# Tuning an antibody Fv against a fission yeast holo-ACP synthase

A helical lysine stands out at this site on the putative holo-[acyl-carrier-protein] synthase of Schizosaccharomyces pombe. The starting antibody Fv pairs its charge with a glutamate and also rests nonpolar side chains against it. The site continues across neighboring strands and loops.

Target sequence: MGLGIDILKISRISRLIQRSPEWEKNFLKKCLCENEIKKYNLIKSNSSLPRLSEQAKWLAVRWCVKEAVFKALQPNFRVYMSMMEYVRTPTGYPSVVIHDPRFPLSPVMVSVSHEEDLVVANALYLPSMPKT

Starting Fv: VH: EVQLVQSGAEVKKPGASVKVSCKASGYTFTDYDMHWVRQAPGQGLEWIGYIDPESGETTYARKFQGRVTMTADTSTSTVYMELSSLRSEDTAVYYCARARHPRYPGFAYWGQGTLVTVSS VL: DVQVTQSPSSLSASVGDRVTITCRSSQSLSLEELFFLISWYLHKPGKAPQLLIYELVARASGVPDRFSGSGSGTDFTLTISSLQPEDFATYYCQQKSKGTYTFGQGTKVEIK

The structures are modeled, and every verdict on binding is a prediction drawn from them, with nothing measured. H: and L: mark the binder's heavy and light chains, and target residues have no prefix. Numbering is sequential along each chain rather than by an antibody scheme. Each mutant is built on the incumbent, the best design so far.

## 1. L:A58L

Next to the starting design, the L:A58L mutant is predicted to bind the target better. In CDR-L2, alanine reaches only Asn35, while leucine also lies against Lys38 and Lys39, whose long carbon stems probably suit it.

The pose shifts too, so the gain may not be purely local. H:Asp31 meets Leu105, H:Arg103 hydrogen-bonds to Ser95, H:Tyr104 moves its hydrogen bond from Ser95 to Glu85, and L:Phe36 leaves Thr89 and Pro90. This becomes the incumbent.

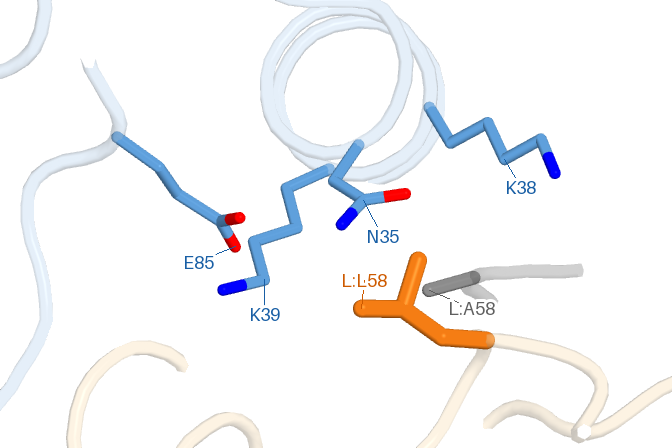
L:A58L beside Asn35, Lys38, Lys39 and Glu85, with the old side chain gray, the new one orange and target residues blue. Each close-up shows one of several predicted models, with close polar atoms joined by dashes; the text goes by what most predictions agree on, which may be fewer bonds.

## 2. H:R103D

Given H:R103D, predicted binding rises. The CDR-H3 arginine stretches over Val87, Ser95 and Val97. Aspartate sits against Thr89 instead and keeps the Ser95 hydrogen bond. A short polar group may fit these strands more comfortably, though size and charge change together here. The change is kept.

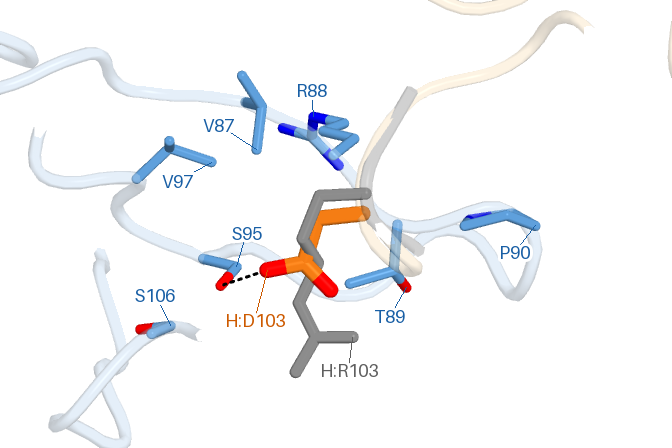
H:R103D among Val87, Thr89, Ser95 and Val97.

## 3. H:Y104R

Judged against the incumbent, the H:Y104R mutant's modeled hold is looser. The CDR-H3 tyrosine hydrogen-bonds to Glu85 and covers Val87 and Val97. Arginine forms a salt bridge with Glu85 and retains Val87, but gives up Val97 and puts positive charge near Lys39. H:Asp31 also loses Leu105, and H:His101 loses Val97. In this background, repulsion and lost packing seem to outweigh the salt bridge. The incumbent stays.

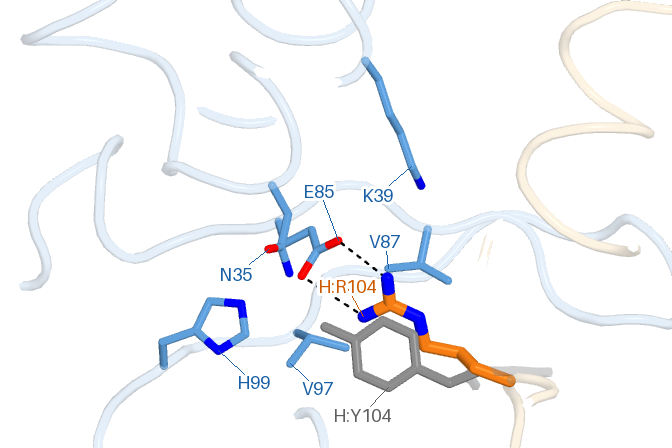
H:Y104R with Lys39, Glu85, Val87 and Val97.

## 4. H:D33Y, H:Y104R and L:V57I

Predicted affinity after H:D33Y, H:Y104R and L:V57I is improved. In CDR-H1, an aspartate with no stable contact becomes a tyrosine resting on Pro90 and Thr91, and aromatic rings generally pair well with proline. In CDR-L2, a valine that grazes Lys39 and Leu42 becomes an isoleucine seated on Lys38 and Lys39. H:Arg104 again pairs with Glu85 near Lys39, now touching Val97 as well as Val87. Packing is lost between L:Glu55 and Lys39, and between L:Leu58 and Lys38.

Since the arginine alone is unfavorable, one or both companions probably supply the gain. All three carry forward.

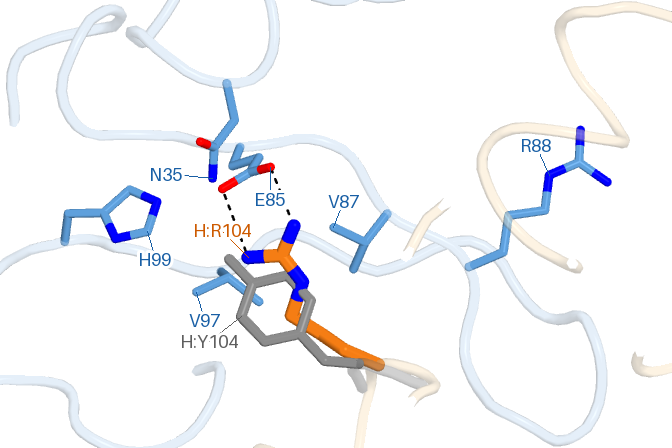
H:Y104R with Glu85, Val87, Arg88 and Val97.

## 5. L:L58E

Next to the incumbent, L:L58E is predicted to bind far worse. Leucine lies against Asn35 and Lys39, but the glutamate mutant yields no reliable pose, so its contacts cannot be read. My inference is that this spot favors nonpolar packing over a carboxylate, despite the nearby lysines. Leucine stays.

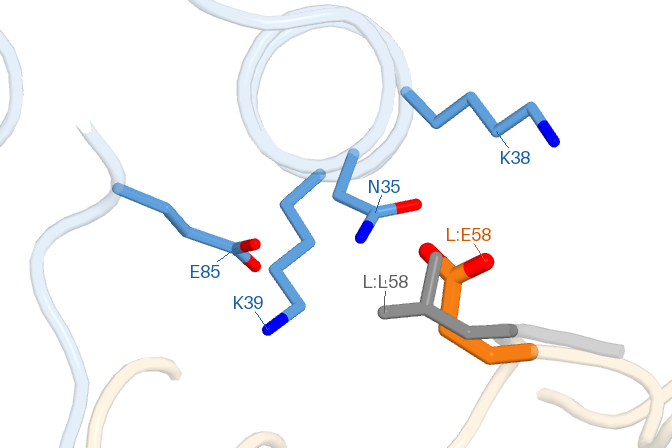
L:L58E with Asn35, Lys38, Lys39 and Glu85.

## 6. H:T30S and H:P102W

With H:T30S and H:P102W, computed binding drops sharply. H:Thr30 has no lasting contact, and serine only brushes Lys131. Tryptophan keeps the proline's contact with Leu105 and adds Ser106, but H:His101 loses a hydrogen bond to the Pro104 backbone and H:Asp103 loses its packing against Ser95. Replacing a rigid proline with a bulky residue may distort CDR-H3, although neither change is tested alone. Both are discarded.

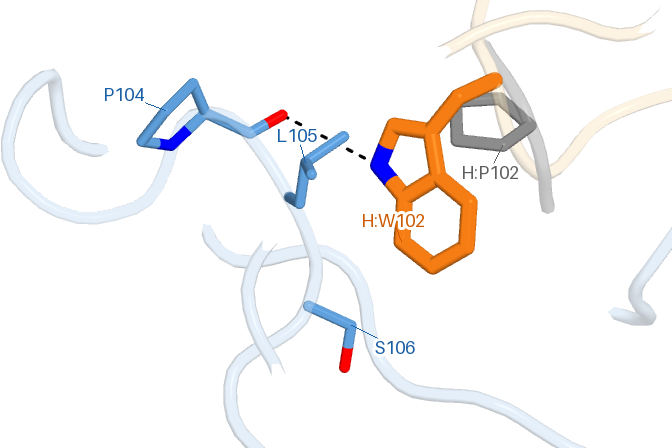
H:P102W beside Pro104, Leu105 and Ser106.

## 7. H:Y33F, H:D103A and L:F35L

With H:Y33F, H:D103A and L:F35L, the predicted hold is far looser than the incumbent's. H:Phe33 still covers Pro90 and Thr91. H:Ala103 cannot make the aspartate's hydrogen bond to Ser95 and merely skims the surface. In CDR-L1, L:Leu35 keeps Lys39 and Ile43 but misses Leu42, while L:Glu32 trades its hydrogen bond to Trp58 for simple packing. The lost hydrogen bonds and thinner helix coverage are plausible causes that this mutant cannot separate. None is kept.

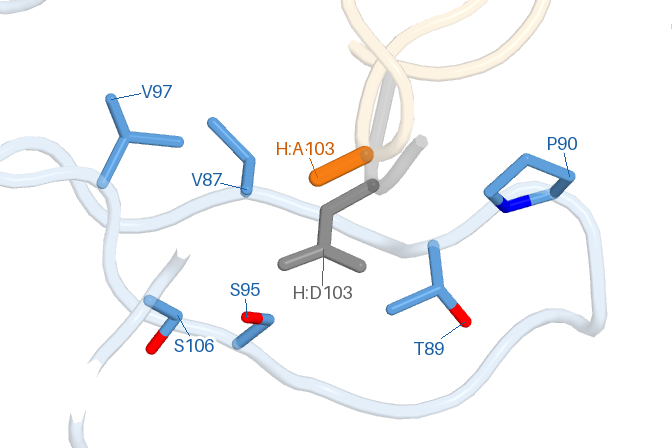
H:D103A among Val87, Thr89, Pro90 and Ser95.

## 8. H:R100L and H:P105W

After H:R100L and H:P105W, expected affinity is improved. Neither original CDR-H3 residue engages the target steadily. The new leucine doesn't either, and the tryptophan only grazes Pro90, so the contacts don't explain the gain. Both changes join the incumbent.

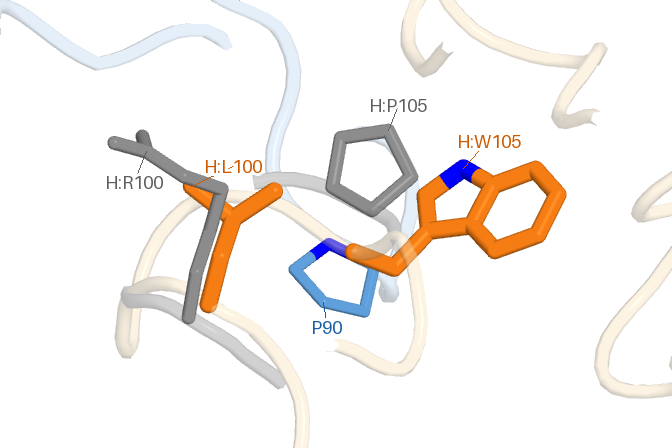
H:P105W and H:R100L with Pro90.

## 9. L:F36I

Compared with the incumbent, L:F36I is predicted to bind worse. This CDR-L1 phenylalanine spans the strand residues Val87 and Arg88, whereas isoleucine touches only Arg88. The shorter, branched side chain probably lacks the ring's reach. Phenylalanine stays.

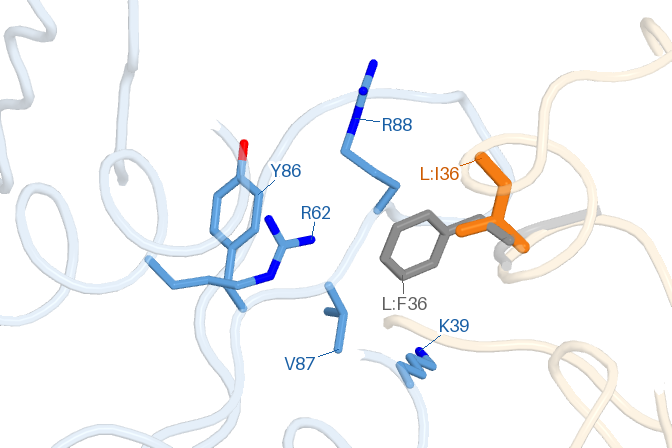
L:F36I near Tyr86, Val87 and Arg88.

## 10. H:D103Q, L:I57L and L:L58V

Given H:D103Q, L:I57L and L:L58V, modeled binding drops. Glutamine preserves the Ser95 hydrogen bond but leaves Thr89 for Ser106, bonding to its backbone. L:Leu57 adds Leu42 to the lysine contacts as L:Leu31 loses that same residue, and L:Val58 keeps Asn35 but falls short of Lys39. The new contacts apparently don't repay the lost ones, though no single change can be blamed. The incumbent stands.

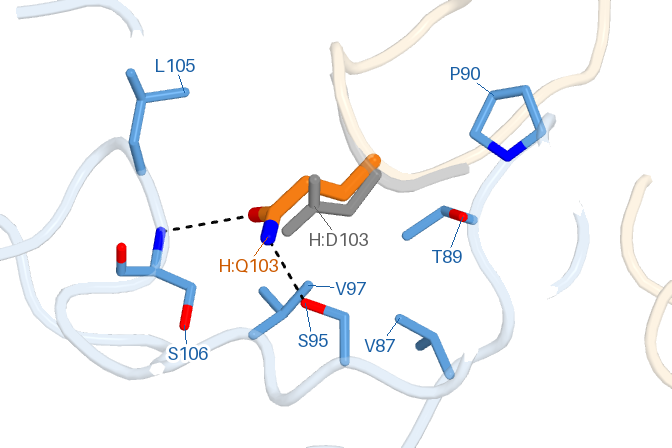
H:D103Q with Thr89, Ser95 and Ser106.

## 11. H:H101M and L:F35I

Judged against the incumbent, the mutant with H:H101M and L:F35I has a looser predicted hold. Methionine meets Val97 as histidine does, and isoleucine meets Lys39, Leu42 and Ile43 as phenylalanine does. With the partners unchanged, the contacts leave this loss unexplained. Neither change is kept.

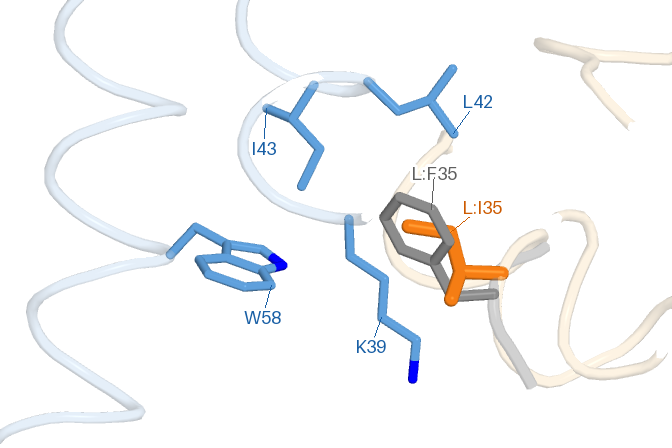
L:F35I with Lys39, Leu42, Ile43 and Trp58.

## 12. L:Y101W

Computed affinity after L:Y101W is essentially unchanged. Either ring at this CDR-L3 position only brushes Pro90, so the extra bulk probably finds little to grip. The incumbent keeps tyrosine.

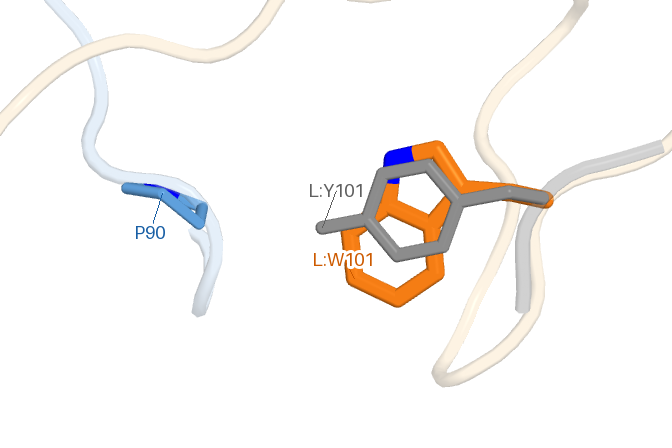
L:Y101W near Pro90.

## 13. H:R104K

Next to the incumbent, H:R104K is predicted to bind about equally well. Lysine keeps the Glu85 salt bridge without arginine's close approach to Lys39. Meanwhile, H:Asp103 loses packing against Ser95, and L:Leu58 swaps Lys39 for Lys38. Either cation appears adequate in this background, and arginine stays.

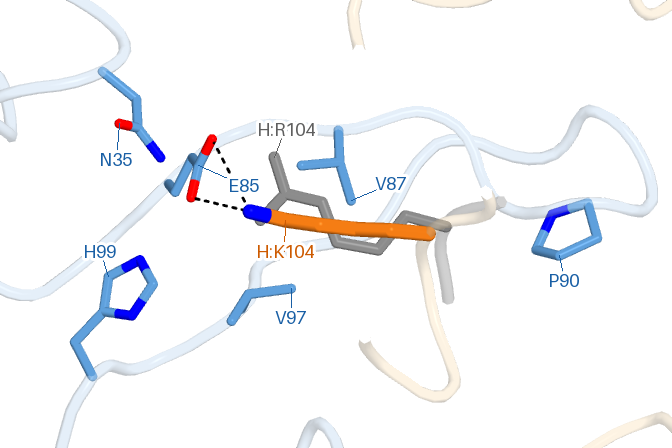
H:R104K with Asn35, Glu85, Val87 and Val97.

## 14. H:D31E, H:Y33F and L:L31V

With H:D31E, H:Y33F and L:L31V, predicted binding stays roughly level. H:Glu31 retains the aspartate's contact with Leu105. H:Phe33 settles onto Pro90 and Thr91, which the incumbent's tyrosine now only skims. L:Val31 keeps Ile43 but loses Leu42 and Asn46. Small gains and losses may cancel, and the result suggests that H:Y33F is not the main problem in mutant 7. The incumbent is retained.

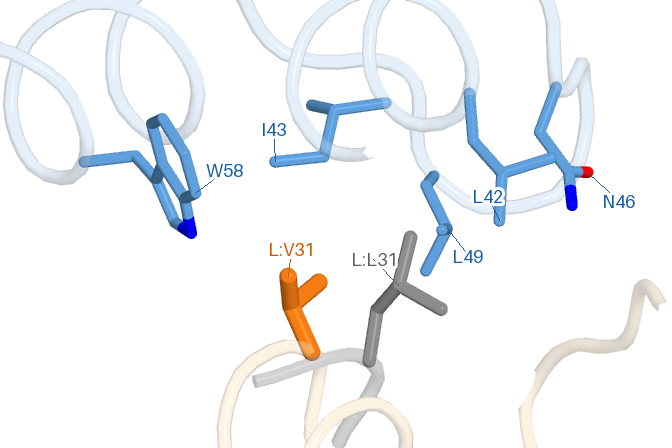
L:L31V beside Leu42, Ile43 and Asn46.

## What this target wants

The best design is mutant 8, predicted to bind far better than the start, with a confidently modeled interface. It carries H:D33Y, H:R100L, H:R103D, H:Y104R, H:P105W, L:V57I and L:A58L.

Final Fv: VH: EVQLVQSGAEVKKPGASVKVSCKASGYTFTDYYMHWVRQAPGQGLEWIGYIDPESGETTYARKFQGRVTMTADTSTSTVYMELSSLRSEDTAVYYCARALHPDRWGFAYWGQGTLVTVSS VL: DVQVTQSPSSLSASVGDRVTITCRSSQSLSLEELFFLISWYLHKPGKAPQLLIYELILRASGVPDRFSGSGSGTDFTLTISSLQPEDFATYYCQQKSKGTYTFGQGTKVEIK

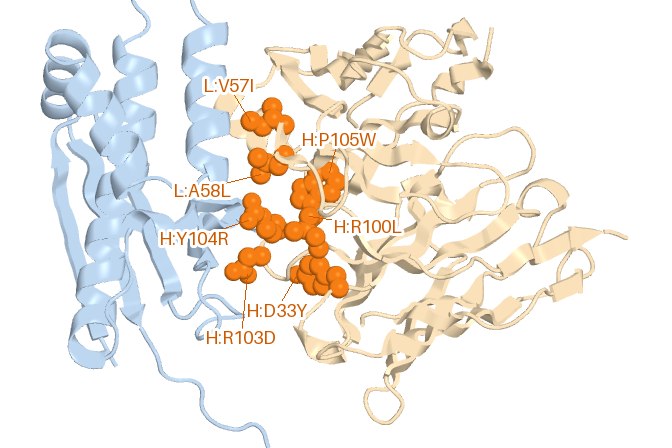
The whole final complex, with the target pale blue, the binder pale orange and side chains that differ from the start as orange spheres.

Along the helix from Asn35 to Asn46, the predictions favor sizeable nonpolar side chains, even against the lysines. L:Leu58 is the clearest case, while L:Ile57 and L:Phe35 are supported only by combined changes. Charged partners accompany this packing, L:Glu55 with Lys39 and L:Glu32 with Arg62, though neither is varied.

On the strands, the models favor an aromatic L:Phe36 over Val87 and Arg88, and a short polar H:Asp103 bonded to Ser95. Opposite Glu85, H:Arg104 and lysine serve about equally, but arginine introduced alone fares worse than tyrosine. At the loops, the favored design places an aromatic H:Tyr33 near Pro90 and keeps H:Pro102 against Leu105. H:Leu100 and H:Trp105 help as a pair, for unclear reasons.

The predictions argue against glutamate in place of L:Leu58 and isoleucine in place of L:Phe36. Less certainly, they also disfavor bulk in place of H:Pro102, stripping the polar group from H:Asp103, and removing the ring of L:Phe35.